# Design review of an antibody Fv against an FeS cluster biogenesis domain

The target was an FeS cluster biogenesis domain-containing protein from Paenibacillaceae, and the sequence used may be a single domain of it. The site took in a glycine-rich loop, neighbouring strands, part of a helix and an acidic stretch near the C-terminus.

Target sequence: MKLVIEPDAARWYKQELGLVEGDQLRVFVRLGGCGSVQPGLSLGIMKDESRSPGLREVAEGLVFFMEEDQLWYLDGKELHLIYDALEQEAVLEVRG

Starting Fv: VH: QITLKESGPTLVKPTQTLTLTCTFSGFSLDSPGSGVSWIRQPPGKALEWLASIWSNDFKRYNPSLKSRLTVTKDTSKNQVVLTMTNMDPVDTATYYCARERNGVFYYWGQGTLVTVSS VL: DIQMTQSPSSLSTSVGDRVTITCRASQDITFFVAWYQQKPGKAPKLLIYDATSLKSGVASRFSGSGSGTDFTFTISSLQPEDVATYFCQQFWVAPYTFGQGTKLEIK

A model of the two together, with the target as the first chain:
Amino acid sequence: MKLVIEPDAARWYKQELGLVEGDQLRVFVRLGGCGSVQPGLSLGIMKDESRSPGLREVAEGLVFFMEEDQLWYLDGKELHLIYDALEQEAVLEVRG
Amino acid sequence: QITLKESGPTLVKPTQTLTLTCTFSGFSLDSPGSGVSWIRQPPGKALEWLASIWSNDFKRYNPSLKSRLTVTKDTSKNQVVLTMTNMDPVDTATYYCARERNGVFYYWGQGTLVTVSS
Amino acid sequence: DIQMTQSPSSLSTSVGDRVTITCRASQDITFFVAWYQQKPGKAPKLLIYDATSLKSGVASRFSGSGSGTDFTFTISSLQPEDVATYFCQQFWVAPYTFGQGTKLEIK
Repeated sequence: MKLVIEPDAARWYKQELGLVEGDQLRVFVRLGGCGSVQPGLSLGIMKDESRSPGLREVAEGLVFFMEEDQLWYLDGKELHLIYDALEQEAVLEVRG
Repeated sequence: QITLKESGPTLVKPTQTLTLTCTFSGFSLDSPGSGVSWIRQPPGKALEWLASIWSNDFKRYNPSLKSRLTVTKDTSKNQVVLTMTNMDPVDTATYYCARERNGVFYYWGQGTLVTVSS
Repeated sequence: DIQMTQSPSSLSTSVGDRVTITCRASQDITFFVAWYQQKPGKAPKLLIYDATSLKSGVASRFSGSGSGTDFTFTISSLQPEDVATYFCQQFWVAPYTFGQGTKLEIK
């Protein structure tokens, strides 16, 4: 179970949210939409600070994290943050 | 280029079942996180979300209409089908299909007006 | 269900003016708001998602702001082609719900 961040996706968030080096981004489970792993649930991402241990990855000077109490969503799979060149936006994708 | 197009009858009688087909190109419902949604708009009124179907075959329905709605997909044909039972004149609306990602409707078909009258 | 209340319901202003449309959610939805433009007889077009993010290909005169329950959509300098009805939409939780719309016209 692993968090993988593409540099272009991290740069997109840095620009989009006006972030600086050391800023943290929380990946969290939400009830809206539908991701590919758990029916009726999806993932969101927001600027926030980590409060407990979990998955953590640094990319483009930003800290991306998903706390331990959320990791059940991944079902042992990898979470990738990728840049969608067609839509010119970062997207979360579970692979595994 | 992503496109969607709605097809089906434009006139139905009260109590009949409406079947609409969304045919799309430029994306696949096999892609993780991809969804297609149905939204309708009565003339001069607000948009109303009806149903969504995602690549993992999860389906979500507007609770106010859930007993009347069925959504299915045929991934090999790039099609999604909406069925709505027991049509009534208040269901007269333009029906759209749209590509959904995480609850946001990124691309819309042109819409098809469905009139329900005797 | 989360109700989205838009204001104003209609607005008439001049080319070059700054336009502001607001949307209030009946509960905290953090930043899960999208804004759509619908021209007469056409399908809606996504302009903004996640409250502030511009969809690819959308003009930079459009912007969004807000979080929690209060959201704002702005056109920095109104152009003739911006005559349309504008809708907000929450996507925090299904059923996804839309505002009633703001009809924008040019004086």

Every structure and outcome here was computed, and none was measured in an assay. Binder residues are marked HC (heavy chain) or LC (light chain) and numbered sequentially along each chain, not by an antibody scheme. Each round made one change to the running best.

## LC CDR3 and target Arg30

Round 1 made the change LC Phe91His in CDR3. The starting design could not be placed reliably on the target, so no contacts could be assigned to the phenylalanine. Predicted affinity increased greatly, and the variant became the running best. LC His91 formed a hydrogen bond through its backbone to target Arg30. Since phenylalanine has the same backbone, the benefit was probably indirect, with the histidine ring helping to position the loop.

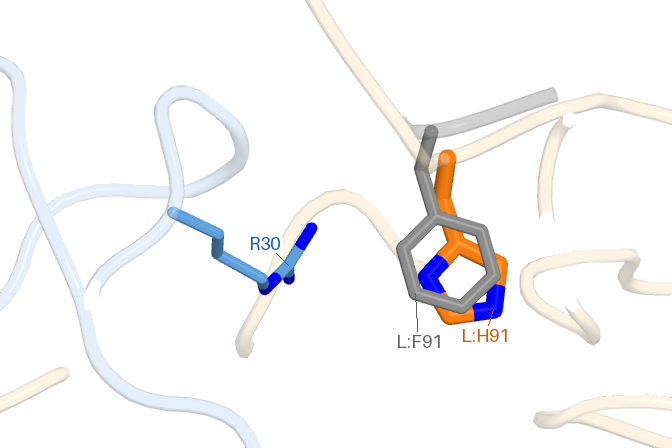
LC Phe91His beside target Arg30, with the old side chain in gray, the new one in orange and target residues in blue. Here and below, any dashes link polar atoms that lie close in one sampled model; the description keeps to bonds found in a majority of the models.

Round 2 tried LC His91Ser, replacing the residue whose backbone bonded to target Arg30. The variant underperformed by a wide margin in silico, and histidine stayed. No dependable binding pose remained. Serine may have been too small to support the loop, and phenylalanine too bulky or nonpolar, leaving a compact polar ring as the best fit of the three.

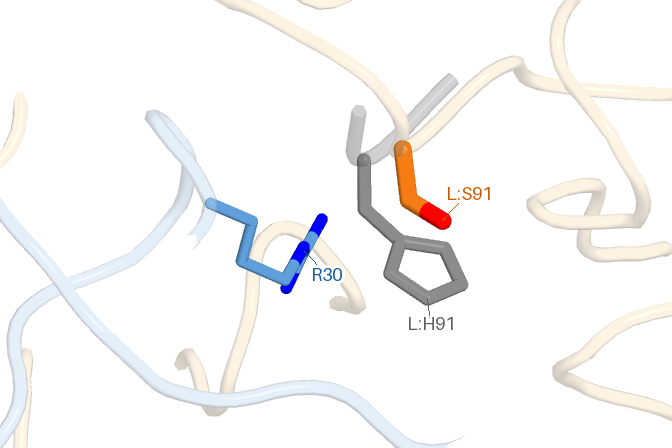
LC His91Ser beside target Arg30.

## The target's acidic stretch and helix

In round 3, HC Tyr106Lys replaced a CDR3 tyrosine that lay against target Glu89 and hydrogen-bonded to it. Predicted affinity decreased, so tyrosine was kept. The lysine formed salt bridges with target Glu87 and Glu89, but Glu87 lost its hydrogen bond and packing with HC Tyr107 and its salt bridge with LC Lys55. The added charge appeared to compete for a glutamate that already had partners.

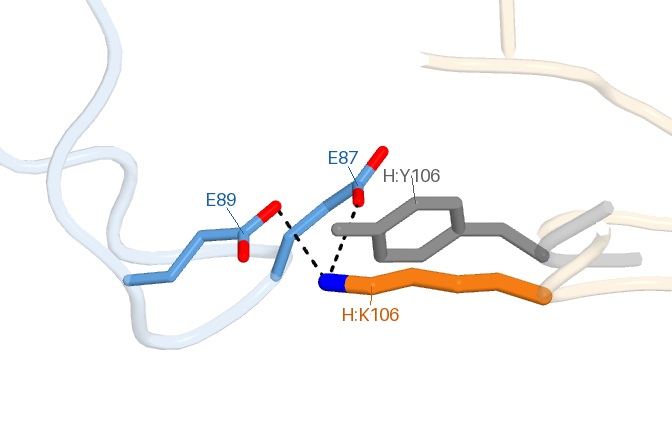
HC Tyr106Lys with target Glu87 and Glu89.

Round 4 introduced LC Ser53Tyr in CDR2, where serine hydrogen-bonded to Glu16 on the target's helix. This variant underperformed the running best in silico and was set aside. The tyrosine rested against target Trp12, Glu16 and Leu17, but the hydrogen bond was gone. Broader contact apparently did not repay the loss of a short, well-placed hydroxyl.

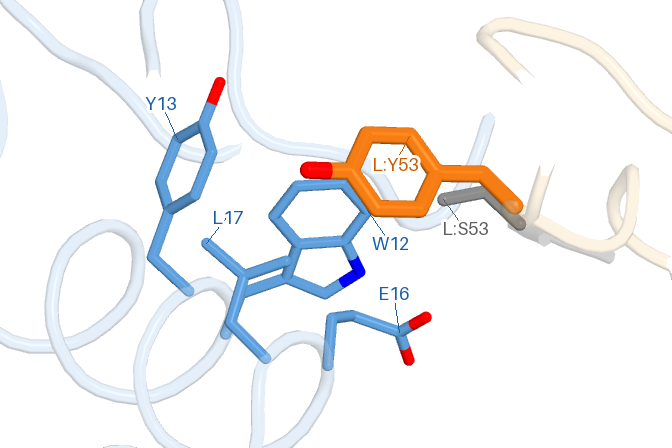
LC Ser53Tyr with target Trp12, Tyr13, Glu16 and Leu17.

The change in round 5, HC Arg99Glu, reversed the charge of a CDR3 residue that formed a salt bridge with target Glu87. Predicted affinity decreased sharply, and arginine was retained. The variant had no well-defined position on the target. A likely cause was that an attractive pair had become a repulsive one in an already acidic area.

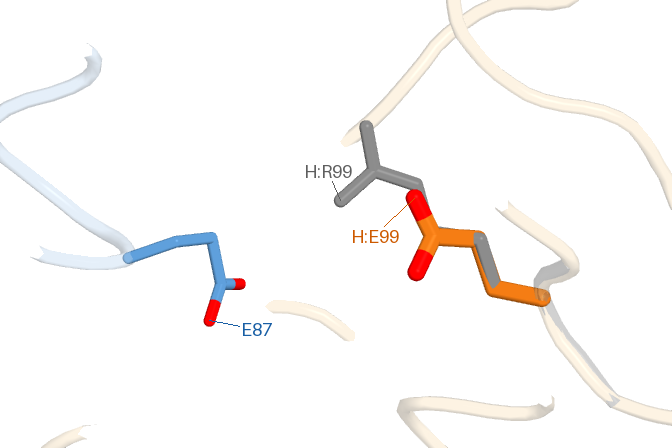
HC Arg99Glu near target Glu87, with the variant laid onto the earlier design's pose.

## The target's glycine-rich loop and Glu87

Round 6 tested LC Val93Asn in CDR3, where valine sat against target Leu31. The variant underperformed heavily in silico and was dropped. Asparagine still touched the same leucine, so the contacts alone did not explain the size of the loss. A polar amide may have been a poor partner for that hydrocarbon side chain, or may have altered the loop's shape.

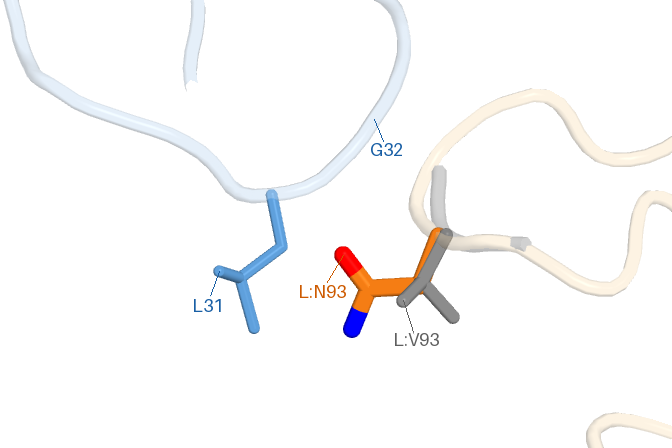
LC Val93Asn with target Leu31 and Gly32.

In round 7, LC Lys55Gln replaced the CDR2 lysine that formed a salt bridge with target Glu87. A large decrease in predicted affinity followed, and lysine stayed. The complex could no longer be modelled with confidence. Glutamine is fairly long and can donate hydrogen bonds, but it is neutral, which suggested that the positive charge mattered here.

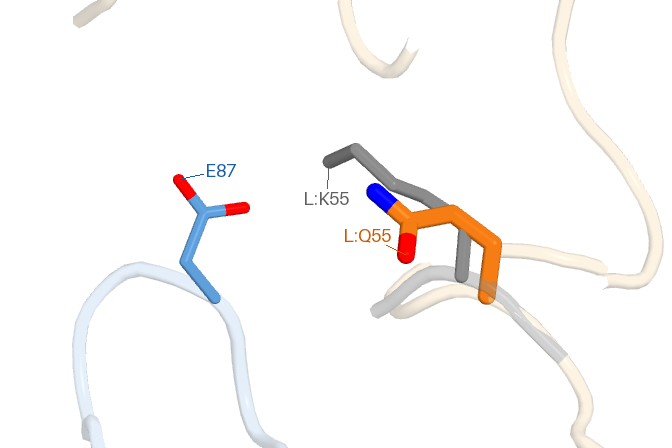
LC Lys55Gln beside target Glu87.

Round 8 made the change HC Arg60Tyr in CDR2. The arginine hydrogen-bonded to the backbone of target Leu31, Gly33 and Gly40. In silico, tyrosine underperformed it by far and was not carried forward. No reliable pose emerged. Glycine-rich loops leave their backbone carbonyls accessible, and arginine's guanidinium group can engage several at once, a role that a tyrosine hydroxyl probably could not fill.

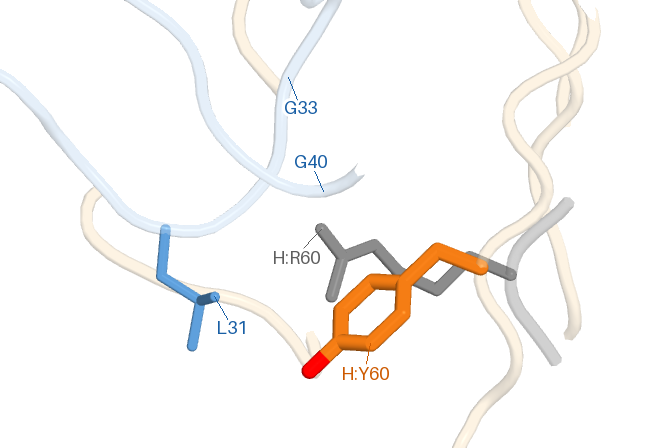
HC Arg60Tyr with target Leu31, Gly33 and Gly40.

Nearby in the same CDR, round 9 tried HC Asn56Leu, replacing an amide that hydrogen-bonded to the backbone of target Gly35. Predicted affinity decreased, leaving the running best as it was. Leucine leaned on target Ser36 instead. Its side chain cannot form hydrogen bonds, and nonpolar contact with a small polar residue was probably a poor exchange.

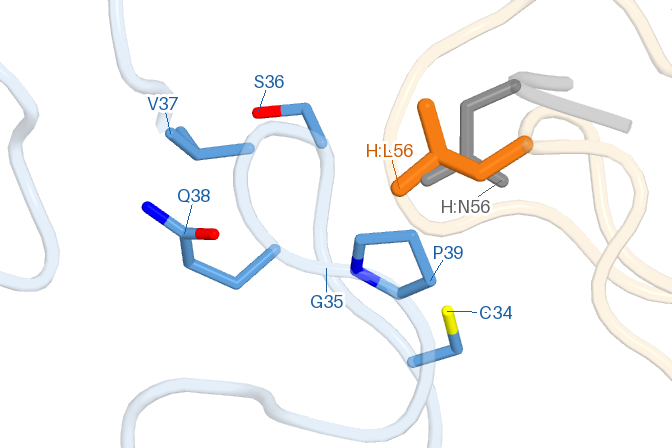
HC Asn56Leu alongside the target loop from Cys34 to Pro39.

Round 10 introduced HC Glu100Gly in CDR3, where glutamate only grazed target Gly33. The variant underperformed severely in silico, so glutamate remained. Glycine made no consistent contact with the target, but losing so faint a touch hardly accounted for the result. The glutamate may have organised its own loop, between HC Arg99 and HC Arg101, or glycine may have made that loop too flexible.

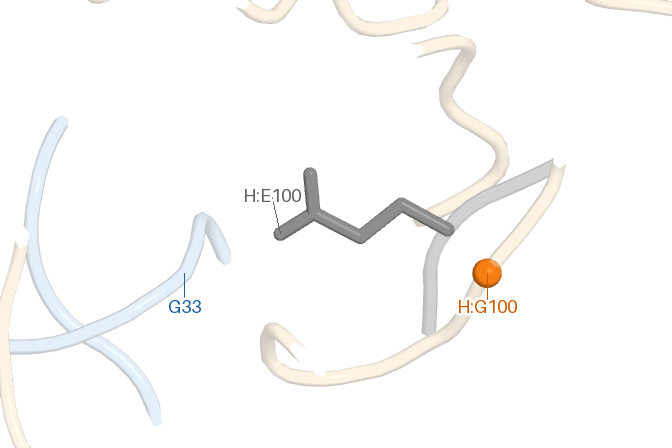
HC Glu100Gly beside target Gly33.

In round 11, HC Phe58Gln replaced a CDR2 ring that lay across target Cys34, Pro39 and Gly40. Predicted affinity decreased steeply, and the change was discarded. The Fv no longer settled into a trustworthy pose. Aromatic rings pack well against proline and flat stretches of glycine backbone, and a flexible polar chain presumably offered no equivalent surface.

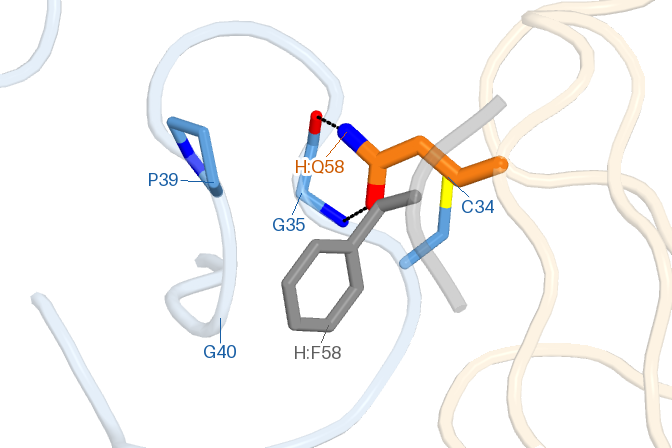
HC Phe58Gln with target Cys34, Gly35, Pro39 and Gly40.

Round 12 returned to the lysine paired with target Glu87, this time with LC Lys55His. The variant greatly underperformed the running best in silico, and lysine was again kept. Its placement on the target was uncertain. Histidine is shorter than lysine and mostly uncharged at neutral pH, so this result and the glutamine result both pointed to a need for positive charge with enough reach.

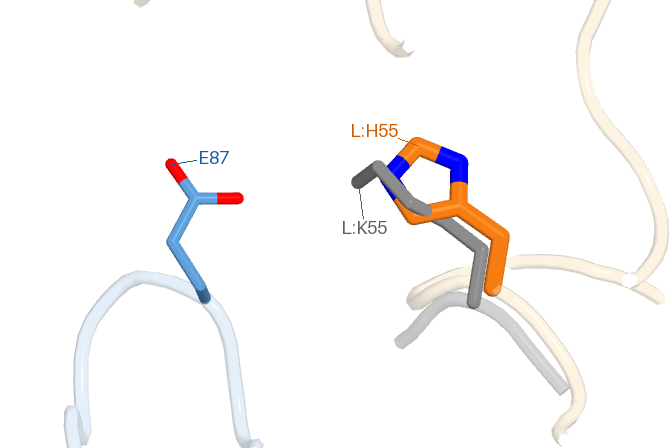
LC Lys55His beside target Glu87.

With HC Phe58Ser, round 13 revisited the ring that covered target Cys34, Pro39 and Gly40. The decrease in predicted affinity was large, and phenylalanine stayed. As with glutamine, no convincing binding arrangement was found. Polar replacements of different lengths had now fared alike, supporting the inference that this part of the loop needed a broad nonpolar face.

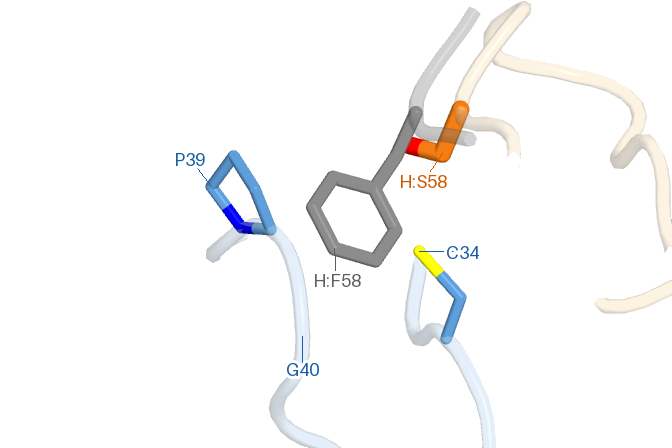
HC Phe58Ser with target Cys34, Pro39 and Gly40.

## The target's strands and flanking loops

Round 14 tested LC Phe31Ile in CDR1, where phenylalanine pressed against Met46 on a target strand. Isoleucine underperformed in silico and was not adopted. It only brushed target Ile45 and Met46, and the backbone hydrogen bond from LC Trp92 to target Arg30 was lost. The shorter, branched side chain probably filled the space less well, allowing the light chain to shift.

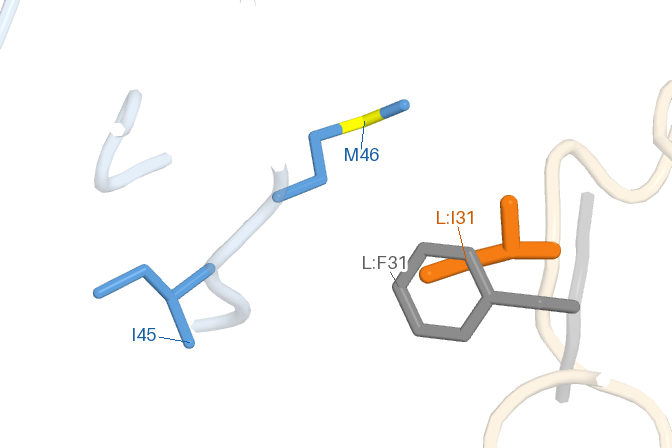
LC Phe31Ile with target Ile45 and Met46.

In round 15, HC Phe58Trp enlarged the ring in contact with target Cys34, Pro39 and Gly40. Predicted affinity decreased, though less than with glutamine or serine, and phenylalanine was retained. Tryptophan covered the same residues, but HC Asn56 lost its hydrogen bond to the backbone of target Gly35. Aromatic character seemed to preserve the packing, while the extra bulk may have disturbed a neighbour.

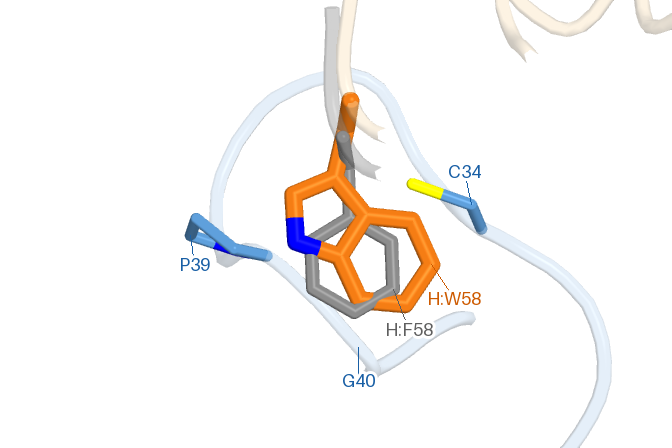
HC Phe58Trp with target Cys34, Pro39 and Gly40.

Round 16 made the change HC Arg99Tyr at the CDR3 arginine that paired with target Glu87. The variant underperformed by a large margin in silico, so arginine stayed. Tyrosine had no lasting contact with the target, and a new contact between HC Pro32 and target Ser36 did not compensate. With both an acidic and a neutral replacement faring poorly, loss of the positive charge was the simplest shared explanation.

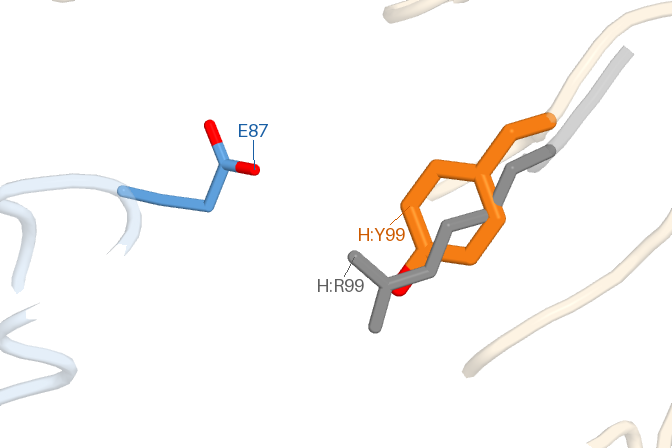
HC Arg99Tyr beside target Glu87.

Round 17 tried LC Thr30Leu in CDR1, where threonine made no persistent contact with the target. Predicted affinity increased, and the variant became the running best. Leucine settled against Phe28 on a target strand. The longer nonpolar side chain probably extended a hydrophobic patch, since LC Phe32 and LC Trp92 also touched that ring.

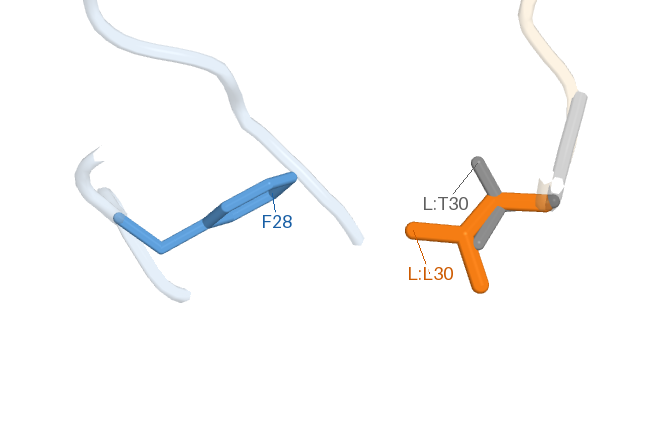
LC Thr30Leu beside target Phe28.

## The whole interface

The best design overall carried LC Phe91His and LC Thr30Leu, and it far outperformed the starting Fv in silico. Its interface was modelled with confidence.

Final Fv: VH: QITLKESGPTLVKPTQTLTLTCTFSGFSLDSPGSGVSWIRQPPGKALEWLASIWSNDFKRYNPSLKSRLTVTKDTSKNQVVLTMTNMDPVDTATYYCARERNGVFYYWGQGTLVTVSS VL: DIQMTQSPSSLSTSVGDRVTITCRASQDILFFVAWYQQKPGKAPKLLIYDATSLKSGVASRFSGSGSGTDFTFTISSLQPEDVATYFCQQHWVAPYTFGQGTKLEIK

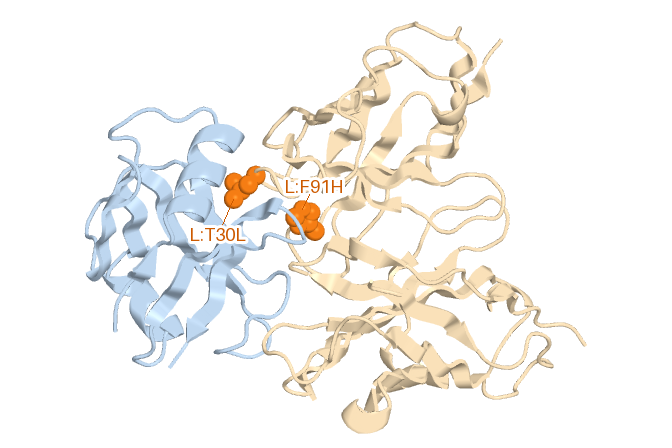
The final complex, with the target in pale blue, the binder in pale orange and the side chains changed by LC Thr30Leu and LC Phe91His as orange spheres.

At the acidic stretch, the predictions favored long, positively charged side chains in particular places. In the final model, LC Lys55 paired with target Glu87, and HC Arg101 with target Asp84 and Glu89. Tyrosines added hydrogen bonds, HC Tyr107 to target Glu87, and HC Tyr106 and LC Tyr49 to target Glu89. HC Arg99 was also strongly preferred, although its earlier salt bridge was not among the final model's contacts.

At the glycine-rich loop, the predictions favored hydrogen-bond donors and aromatic faces. HC Arg60 and LC Tyr96 bonded to the target's backbone, while HC Trp54 and HC Phe58 covered the loop. HC Asn56, HC Glu100 and LC Val93 each outperformed a replacement in silico, despite not featuring among the final contacts.

On the strands, the predictions favored sizeable nonpolar residues: LC Leu30, Phe32 and Trp92 around target Phe28, and LC Phe31 on target Met46. LC His91 was the preferred residue for the backbone bond to target Arg30, and the small hydroxyl of LC Ser53 suited Glu16 on the target's helix.

The predictions disfavored removing positive charge near target Glu87 or adding a competing lysine there, trading hydrogen bonds for bulk, putting polar residues on nonpolar contacts, and placing glycine at HC position 100. They favored keeping the existing contacts intact and adding nonpolar reach where an unengaged side chain lay near a hydrophobic surface.